# A nanobody against a Sphingopyxis monooxygenase

The target is an antibiotic biosynthesis monooxygenase from Sphingopyxis. Its binding site pairs a helix bearing both charged and nonpolar side chains with the edge of a neighbouring strand.

Target sequence: MILITGHVILTPEHRERMIALGAEHSARSRGEPGCLAHHCHIDAVPRQARDGSAYECLTFVEEWESVDAVRAHFALPAARAFVADMRALSPQPPAIRIYAAEDMTAKLMG

Starting nanobody: EVQLVESGGGLVQPGGSLRLSCAASGFTFSEAIFGWFRQAPGQEREFVALIGRSGDKTDYEDSAKGRFTISRDNAKNTVYLQMNSLKPEDTGVYFCAAFLISSRLGIAYAYWGQGTQVTVSS

Predicted structure:
């Protein structure tokens, strides 16, 4: 299983557009082969930068069956367009982490 | 049940105008962000216009700026897209979308209409 976490910094100017595009991307991604979960979240409380200023993020949590499913997802024109939109609308590129992960629920909760 | 029903599409000559409507039901209209997206044959669905919950925040993709106007009427639970100076490149199926944020979890949900055809040809 592959776990992806990501976030993109929202700007006040593009906040509503970024939320809409994030929700669309998440909904479309859930229908792709090998997608186990894909959620788009907005921070309940604004984050605080090192200089004390407040900001908001869209946060994505994704679970995929395999590396091949993730590669296919990243190659899709719609997924590439979403990333391009986030780069254009956010002051910084999306921050993404990708992990090979094992579901330990039965082992640790059993 | 969330429902979005588009209307107002049709065939129009280049330079013409159309007004699309999207009747919304099944949720609190004032809580939603609304958008219009379009899809040409063989293409991915693309963003056209968006209107925020208050109605005073609008956003447009570059080719729509100055030609298209999104608006909302909260009394009629209806979103509009006024399209002027239409070009053949505007041809496609236009979808109304509603975006809702869950109050408990902050999850953003997208809901879609069935689409209305817009054809711009001489």
């Amino acid at each position: 299983m592959i776990l992806i976490t990501g976030h993109v910094i929202l700007t006040p100017e593009h906040r509503e557009r970024m939320i809409a595009l994030g929700a669309e991307h998440s909904a479309r991604s859930r229908g792709e082969p090998g997608c186990l979960a894909h959620h788009c979240h907005i921070d309940a409380v604004p984050r605080q930068a090192r200089d004390g200023s407040a900001y908001e993020c869209l946060t994505f949590v994704e679970e995929w069956e395999s590396v091949d499913a993730v590669r296919a997802h990243f190659a899709l024109p719609a997924a590439r367009a979403f990333v391009a939109d986030m780069r254009a609308l956010s002051p910084q590129p999306p921050a993404i982490r990708i992990y090979a992960a094992e579901d330990m629920t039965a082992k640790l909760m059993g | 049940e969330v429902q979005l029903v588009e209307s107002g599409g049709g065939l129009v000559q280049p330079g013409g105008s159309l007004r699309l409507s999207c009747a919304a039901s099944g949720f609190t209209f004032s809580e939603a962000i609304f958008g219009w997206f379009r899809q040409a044959p063989g293409q991915e669905r693309e963003f056209v216009a968006l209107i925020g919950r208050s109605g005073d925040k609008t956003d447009y993709e570059d080719s729509a700026k100055g030609r298209f106007t999104i608006s909302r009427d909260n009394a009629k639970n209806t979103v509009y897209l006024q399209m002027n100076s239409l070009k053949p490149e505007d041809t496609g199926v236009y979808f109304c979308a509603a975006f809702l944020i869950s109050s408990r979890l902050g999850i953003a949900y997208a809901y879609w209409g069935q689409g209305t055809q817009v054809t711009v040809s001489s």

Residues are numbered sequentially along each chain, without an antibody scheme. Initially, the binder's CDR1 and CDR2 loops meet the helix around target E16, while CDR3 reaches the strand at C40 to I42. All structures and binding effects here are computed, and would need experiments to confirm them.

## The strand edge and the helix

The first candidate makes the CDR3 replacement I107E, and computed binding goes up. Isoleucine rests against target H41; glutamate keeps that contact and also hydrogen-bonds to H39. A polar tip plausibly suits these histidines better than plain hydrocarbon. E107 is carried forward.

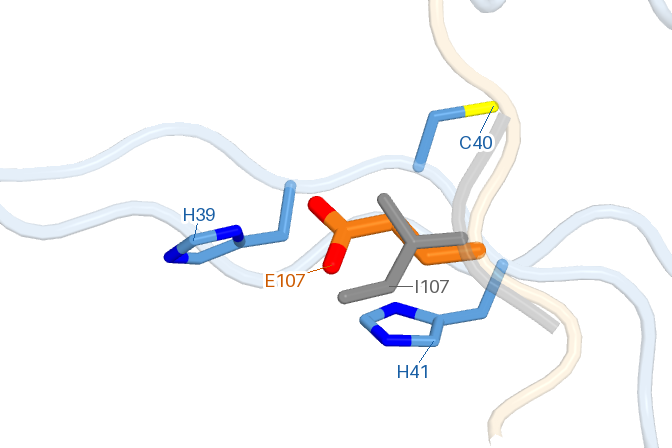
Binder I107E beside target H39, C40 and H41, with the old side chain gray, the new one orange and target residues blue. Throughout, dashed lines are the polar contacts of just the one model drawn; the discussion ignores those that don't recur across predictions.

Combining L50K in CDR2 with E107I is predicted to diminish binding sharply relative to the best design so far. Binder L50 lies against target E16 and R17, so lysine could bring a positive charge near the arginine, while isoleucine cannot keep the H39 bond. The candidate cannot be placed reliably on the target, leaving both explanations tentative.

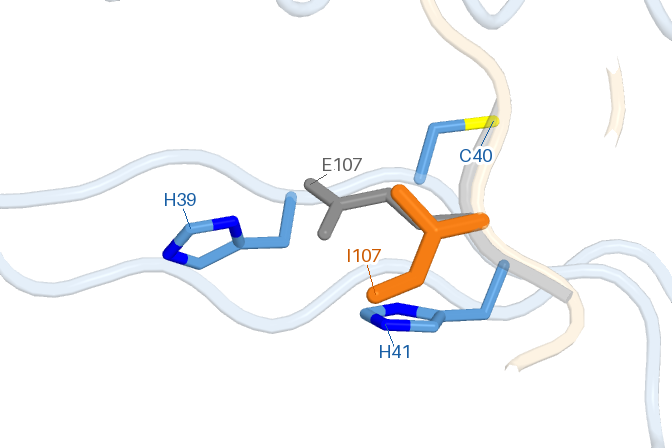
E107I near target H39, C40 and H41, with the variant laid onto the earlier pose.

With R53L in CDR2 and I101L in CDR3, computed binding drops steeply. Binder R53 forms a salt bridge with target E16 despite the nearby positive R15, and I101 nestles against target I19 and I42. Lost charge pairing or altered shape could matter, but there is no dependable pose to distinguish them.

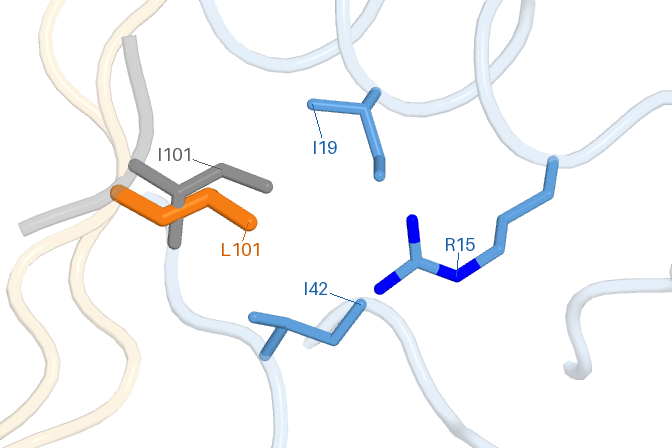
I101L with target R15, I19 and I42.

The CDR3 pair L100R and E107L sends computed binding down. Neither residue at binder position 100 holds a steady target contact. L107 only grazes target H39, C40 and H41, making the missing glutamate hydrogen bond a plausible cause.

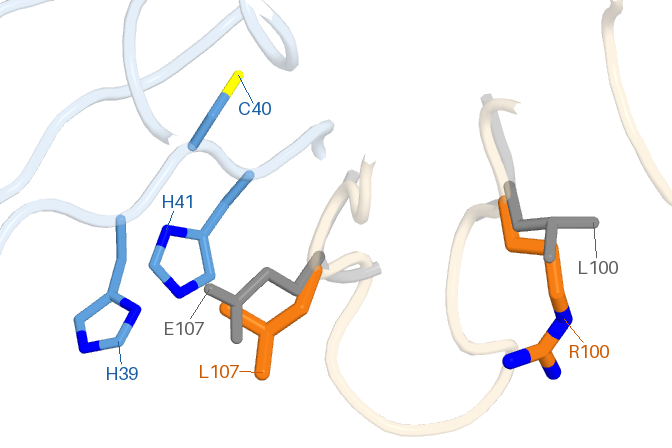
E107L and L100R, shown with target H39, C40 and H41.

S102G together with E107I is predicted to diminish binding. Binder position 102 has no consistent partner before or after, though glycine may loosen the loop. I107 touches target H41 but gives up H39, undoing the first candidate's gain.

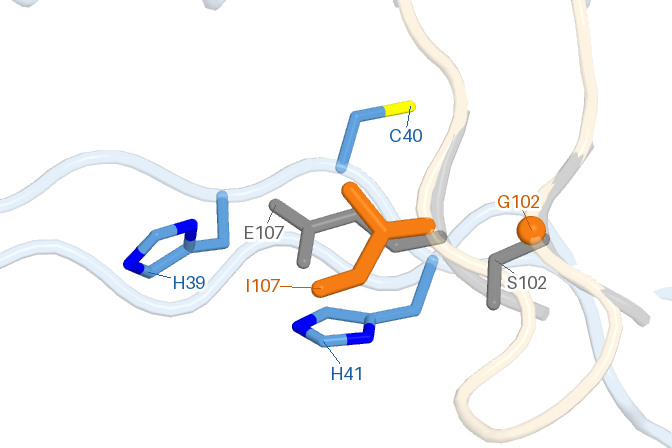
E107I and S102G, shown with target H39, C40 and H41.

## The start of the helix

For L50I with L105Q, computed binding goes up greatly. Binder I50 meets target E16 and R17 as leucine does, and position 105 still just brushes H41. Elsewhere, binder K57 gains a salt bridge to target E16, binder D59 hydrogen-bonds to H14, and binder R53 no longer crowds the like-charged R15. Isoleucine, branched closer to the backbone, may seat CDR2 differently. Both replacements enter the best design so far.

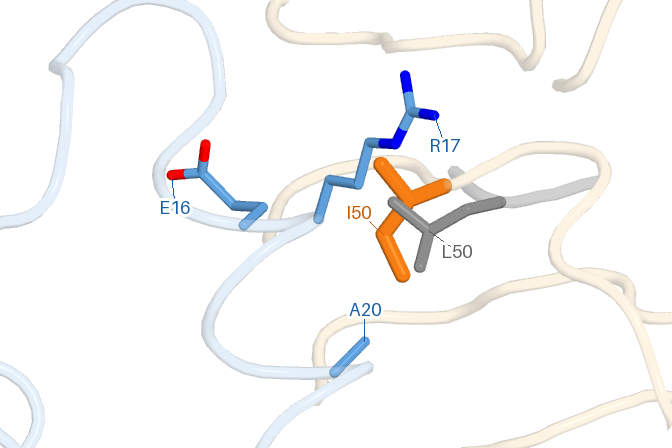
L50I beside target E16, R17 and A20.

Pairing I50L with Y109S is predicted to diminish binding greatly. Binder position 50 keeps its neighbours, and position 109 only skims target A23 either way. However, the new bonds to target E16 and H14 disappear, and binder R53 again approaches R15. This reversal suggests that I50 organizes CDR2, although Y109S may contribute.

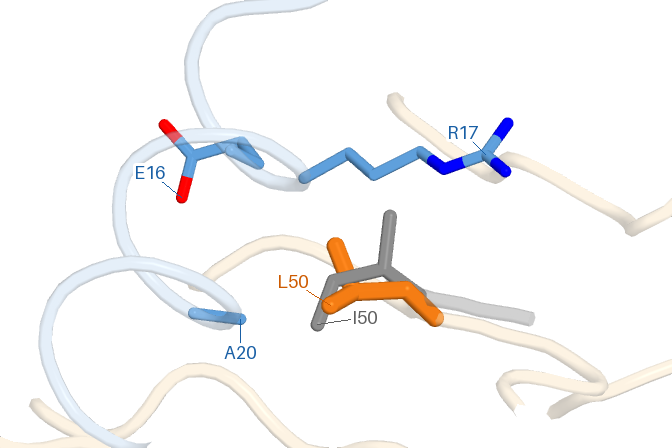
I50L beside target E16, R17 and A20.

When K57Y accompanies E107I, computed binding falls a long way. Binder Y57 still touches target E13 and E16, and its hydrogen bond moves from the P12 backbone to that of E13. Being neutral, it cannot keep lysine's salt bridge to E16. The bond to target H39 also goes, as do contacts from binder D59 and Y60 to R17, so the cost may be shared.

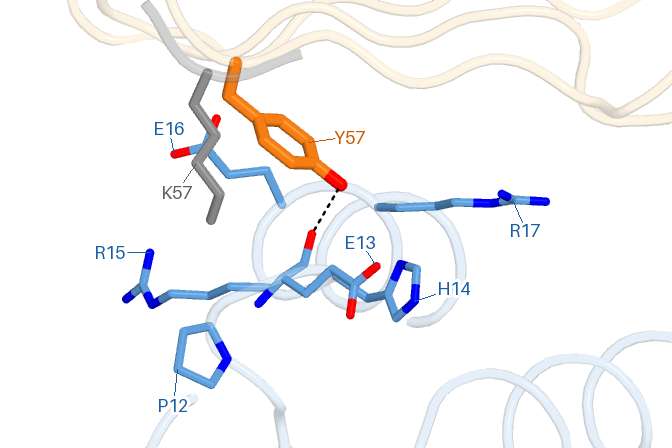
K57Y alongside target residues P12 through R17.

I33Y in CDR1, combined with Q105L, is predicted to boost binding. Tyrosine lies against the same target residues, E16 and I19, perhaps covering them better with its broad ring, while L105 lightly touches target H39, H41 and V61. Binder D59, F99 and I101 gain contact with target H14, E24 and C40 respectively, although K57 and D59 lose their salt bridges. Neither replacement can be credited alone, and both are carried forward.

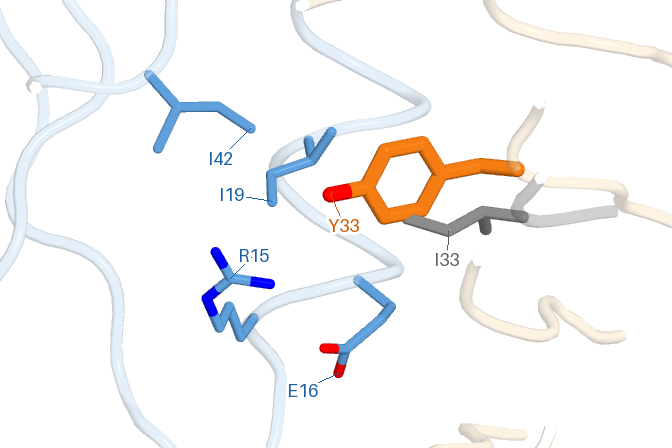
I33Y among target R15, E16, I19 and I42.

## CDR3 between helix and strand

With G106A and Y109Q, computed binding goes down. The backbone hydrogen bond from binder position 106 switches from target C40 to I42, and position 109 loses its faint contacts with A27 and R30. Glycine may permit a loop shape that alanine disfavors, but its effect is not isolated.

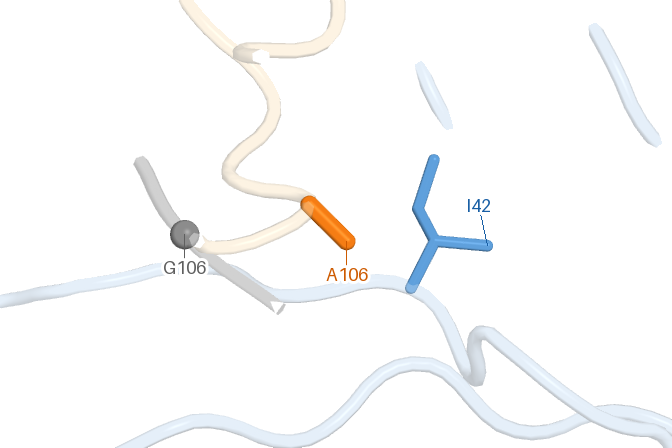
G106A near target I42, with the old binder laid onto the new pose.

Introducing E107V and A108V lowers computed binding. In the best design so far, binder E107 now forms a salt bridge with target R30, which also hydrogen-bonds to the backbone of binder A108. The valines lose those links and the pose shifts. V108 gains contact with target I19 and a backbone bond to C40, apparently too little to compensate.

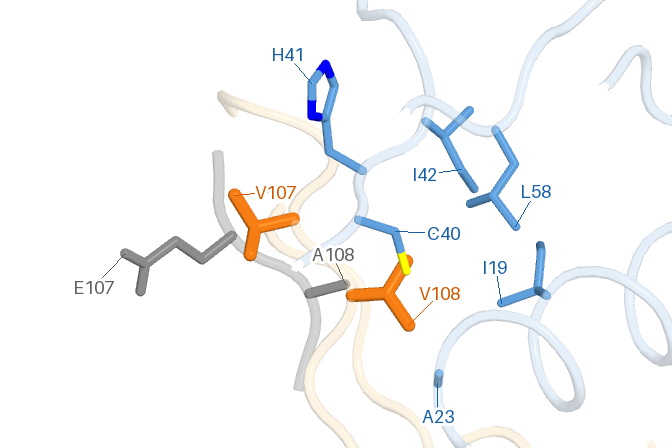
A108V and E107V near target I19, A23, C40 and H41, with the old binder laid onto the new pose.

L105N plus E107H is predicted to diminish binding severely. Binder N105 merely grazes target H41, while H107 lies against H39 and H41 in a shifted pose. Histidine is mostly neutral and cannot replace the salt bridge to target R30, which suggests that polarity alone is insufficient here.

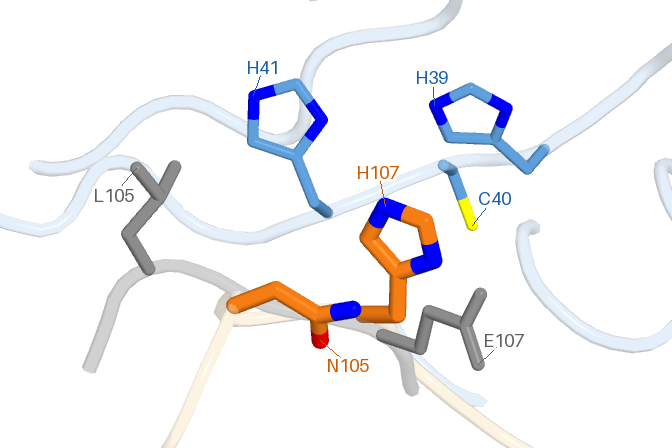
E107H and L105N near target H39, C40 and H41, with the old binder laid onto the new pose.

For Y33Q with A108T, computed binding declines. Binder Q33 hydrogen-bonds to the backbone of target E16 but leaves I19. T108 bonds to the backbone of target C40, while the link to R30 is lost. New hydrogen bonds need not outweigh the contacts they displace.

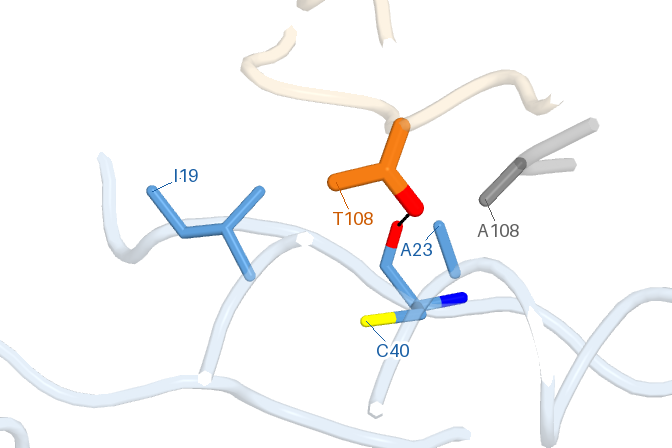
A108T beside target I19, A23 and C40.

I101Y and S102N together bring computed binding far down. Binder I101 fits among target I19, C40, H41 and I42, whereas tyrosine keeps only I42, suggesting that the ring is too bulky. N102 also lacks the backbone hydrogen bond that S102 makes to target I42 in the best design so far.

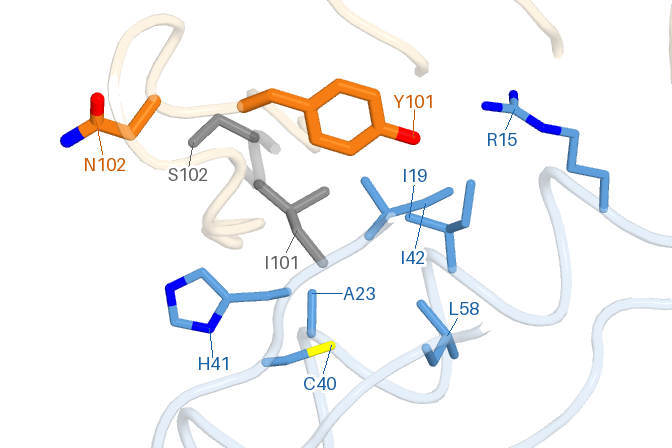
I101Y and S102N with target I19, C40, H41, I42 and their neighbours.

On its own, E107V is predicted to diminish binding greatly. Valine settles against target H41, abandoning the R30 salt bridge, and binder I50, D59 and F99 lose contact with target A20, H14 and E24. This single replacement shows that position 107 matters, probably because glutamate's polar, charged tip helps position the wider interface.

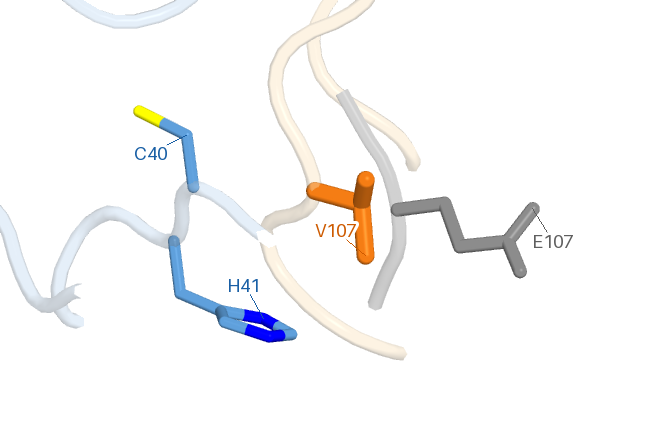
E107V near target C40 and H41, with the old binder laid onto the new pose.

## Along the helix face

With R104K and A110M, computed binding goes down. Binder position 104 loses a glancing contact with target H41, while methionine extends beyond E24 to A23 and A27. Meanwhile, binder F99 loses target E24 and binder Y33 loses I19. The longer side chain may gain its contacts at the expense of others.

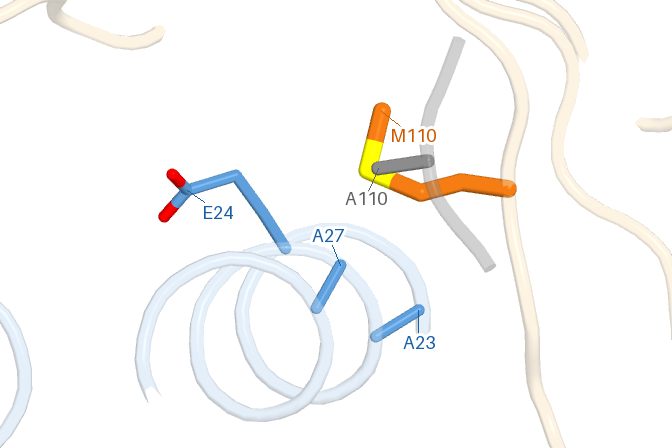
A110M beside target A23, E24 and A27.

The combination of Y33I and A108P is predicted to diminish binding. Binder I33 touches target E16 but misses I19 as the pose shifts. Proline contacts target I19, A23 and C40 without keeping the backbone bond to R30. Its ring may constrain CDR3 unfavorably, though losing the tyrosine could also matter.

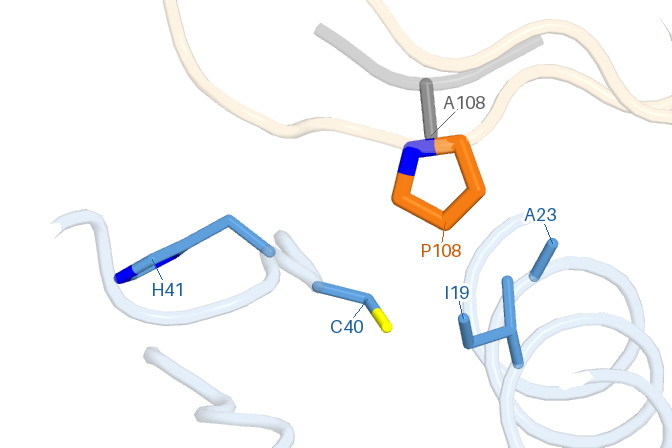
A108P near target I19, A23, C40 and H41, with the old binder laid onto the new pose.

G52R with F99Y produces a large drop in computed binding. Binder R52 leans on target E16, which glycine scarcely reaches. Y99 retains target A20 but loses A23 and E24. Its hydroxyl may suit this alanine-rich surface poorly, or arginine may crowd CDR2.

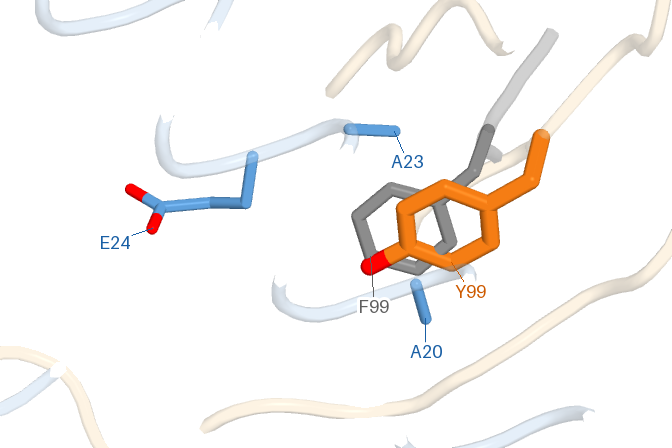
F99Y beside target A20, A23 and E24.

## The whole interface

The best design overall is the candidate made with I33Y and Q105L. It differs from the start by I33Y, L50I and I107E, and its computed binding is much stronger, with a confidently modelled interface.

Final sequence: EVQLVESGGGLVQPGGSLRLSCAASGFTFSEAYFGWFRQAPGQEREFVAIIGRSGDKTDYEDSAKGRFTISRDNAKNTVYLQMNSLKPEDTGVYFCAAFLISSRLGEAYAYWGQGTQVTVSS

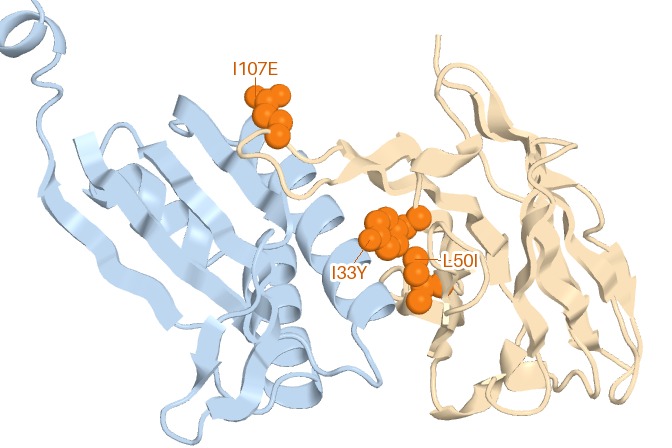
The final complex, with the target pale blue, the binder pale orange and the side chains of I33Y, L50I and I107E as orange spheres.

The predictions most clearly favor glutamate at binder position 107, where it can pair with target R30 or hydrogen-bond to H39. Along the helix, they favor an aromatic Y33 over target E16 and I19, a branched I50 against E16, R17 and A20, and a nonpolar F99 ring across A20, A23 and E24. Binder K57 and D59 supply charged side chains near target E16 and R17.

At the strand, the predictions favor a compact, hydrophobic I101 in the binder, backbone hydrogen bonds from S102 and G106 to target I42 and C40, and small alanines nearby at binder positions 108 and 110. They disfavor hydrophobic residues or histidine at 107, lysine at 50, and added bulk at 99, 101, 106, 108 or 110. Outside position 107, these preferences rest on paired replacements or modelled contacts alone and are less certain.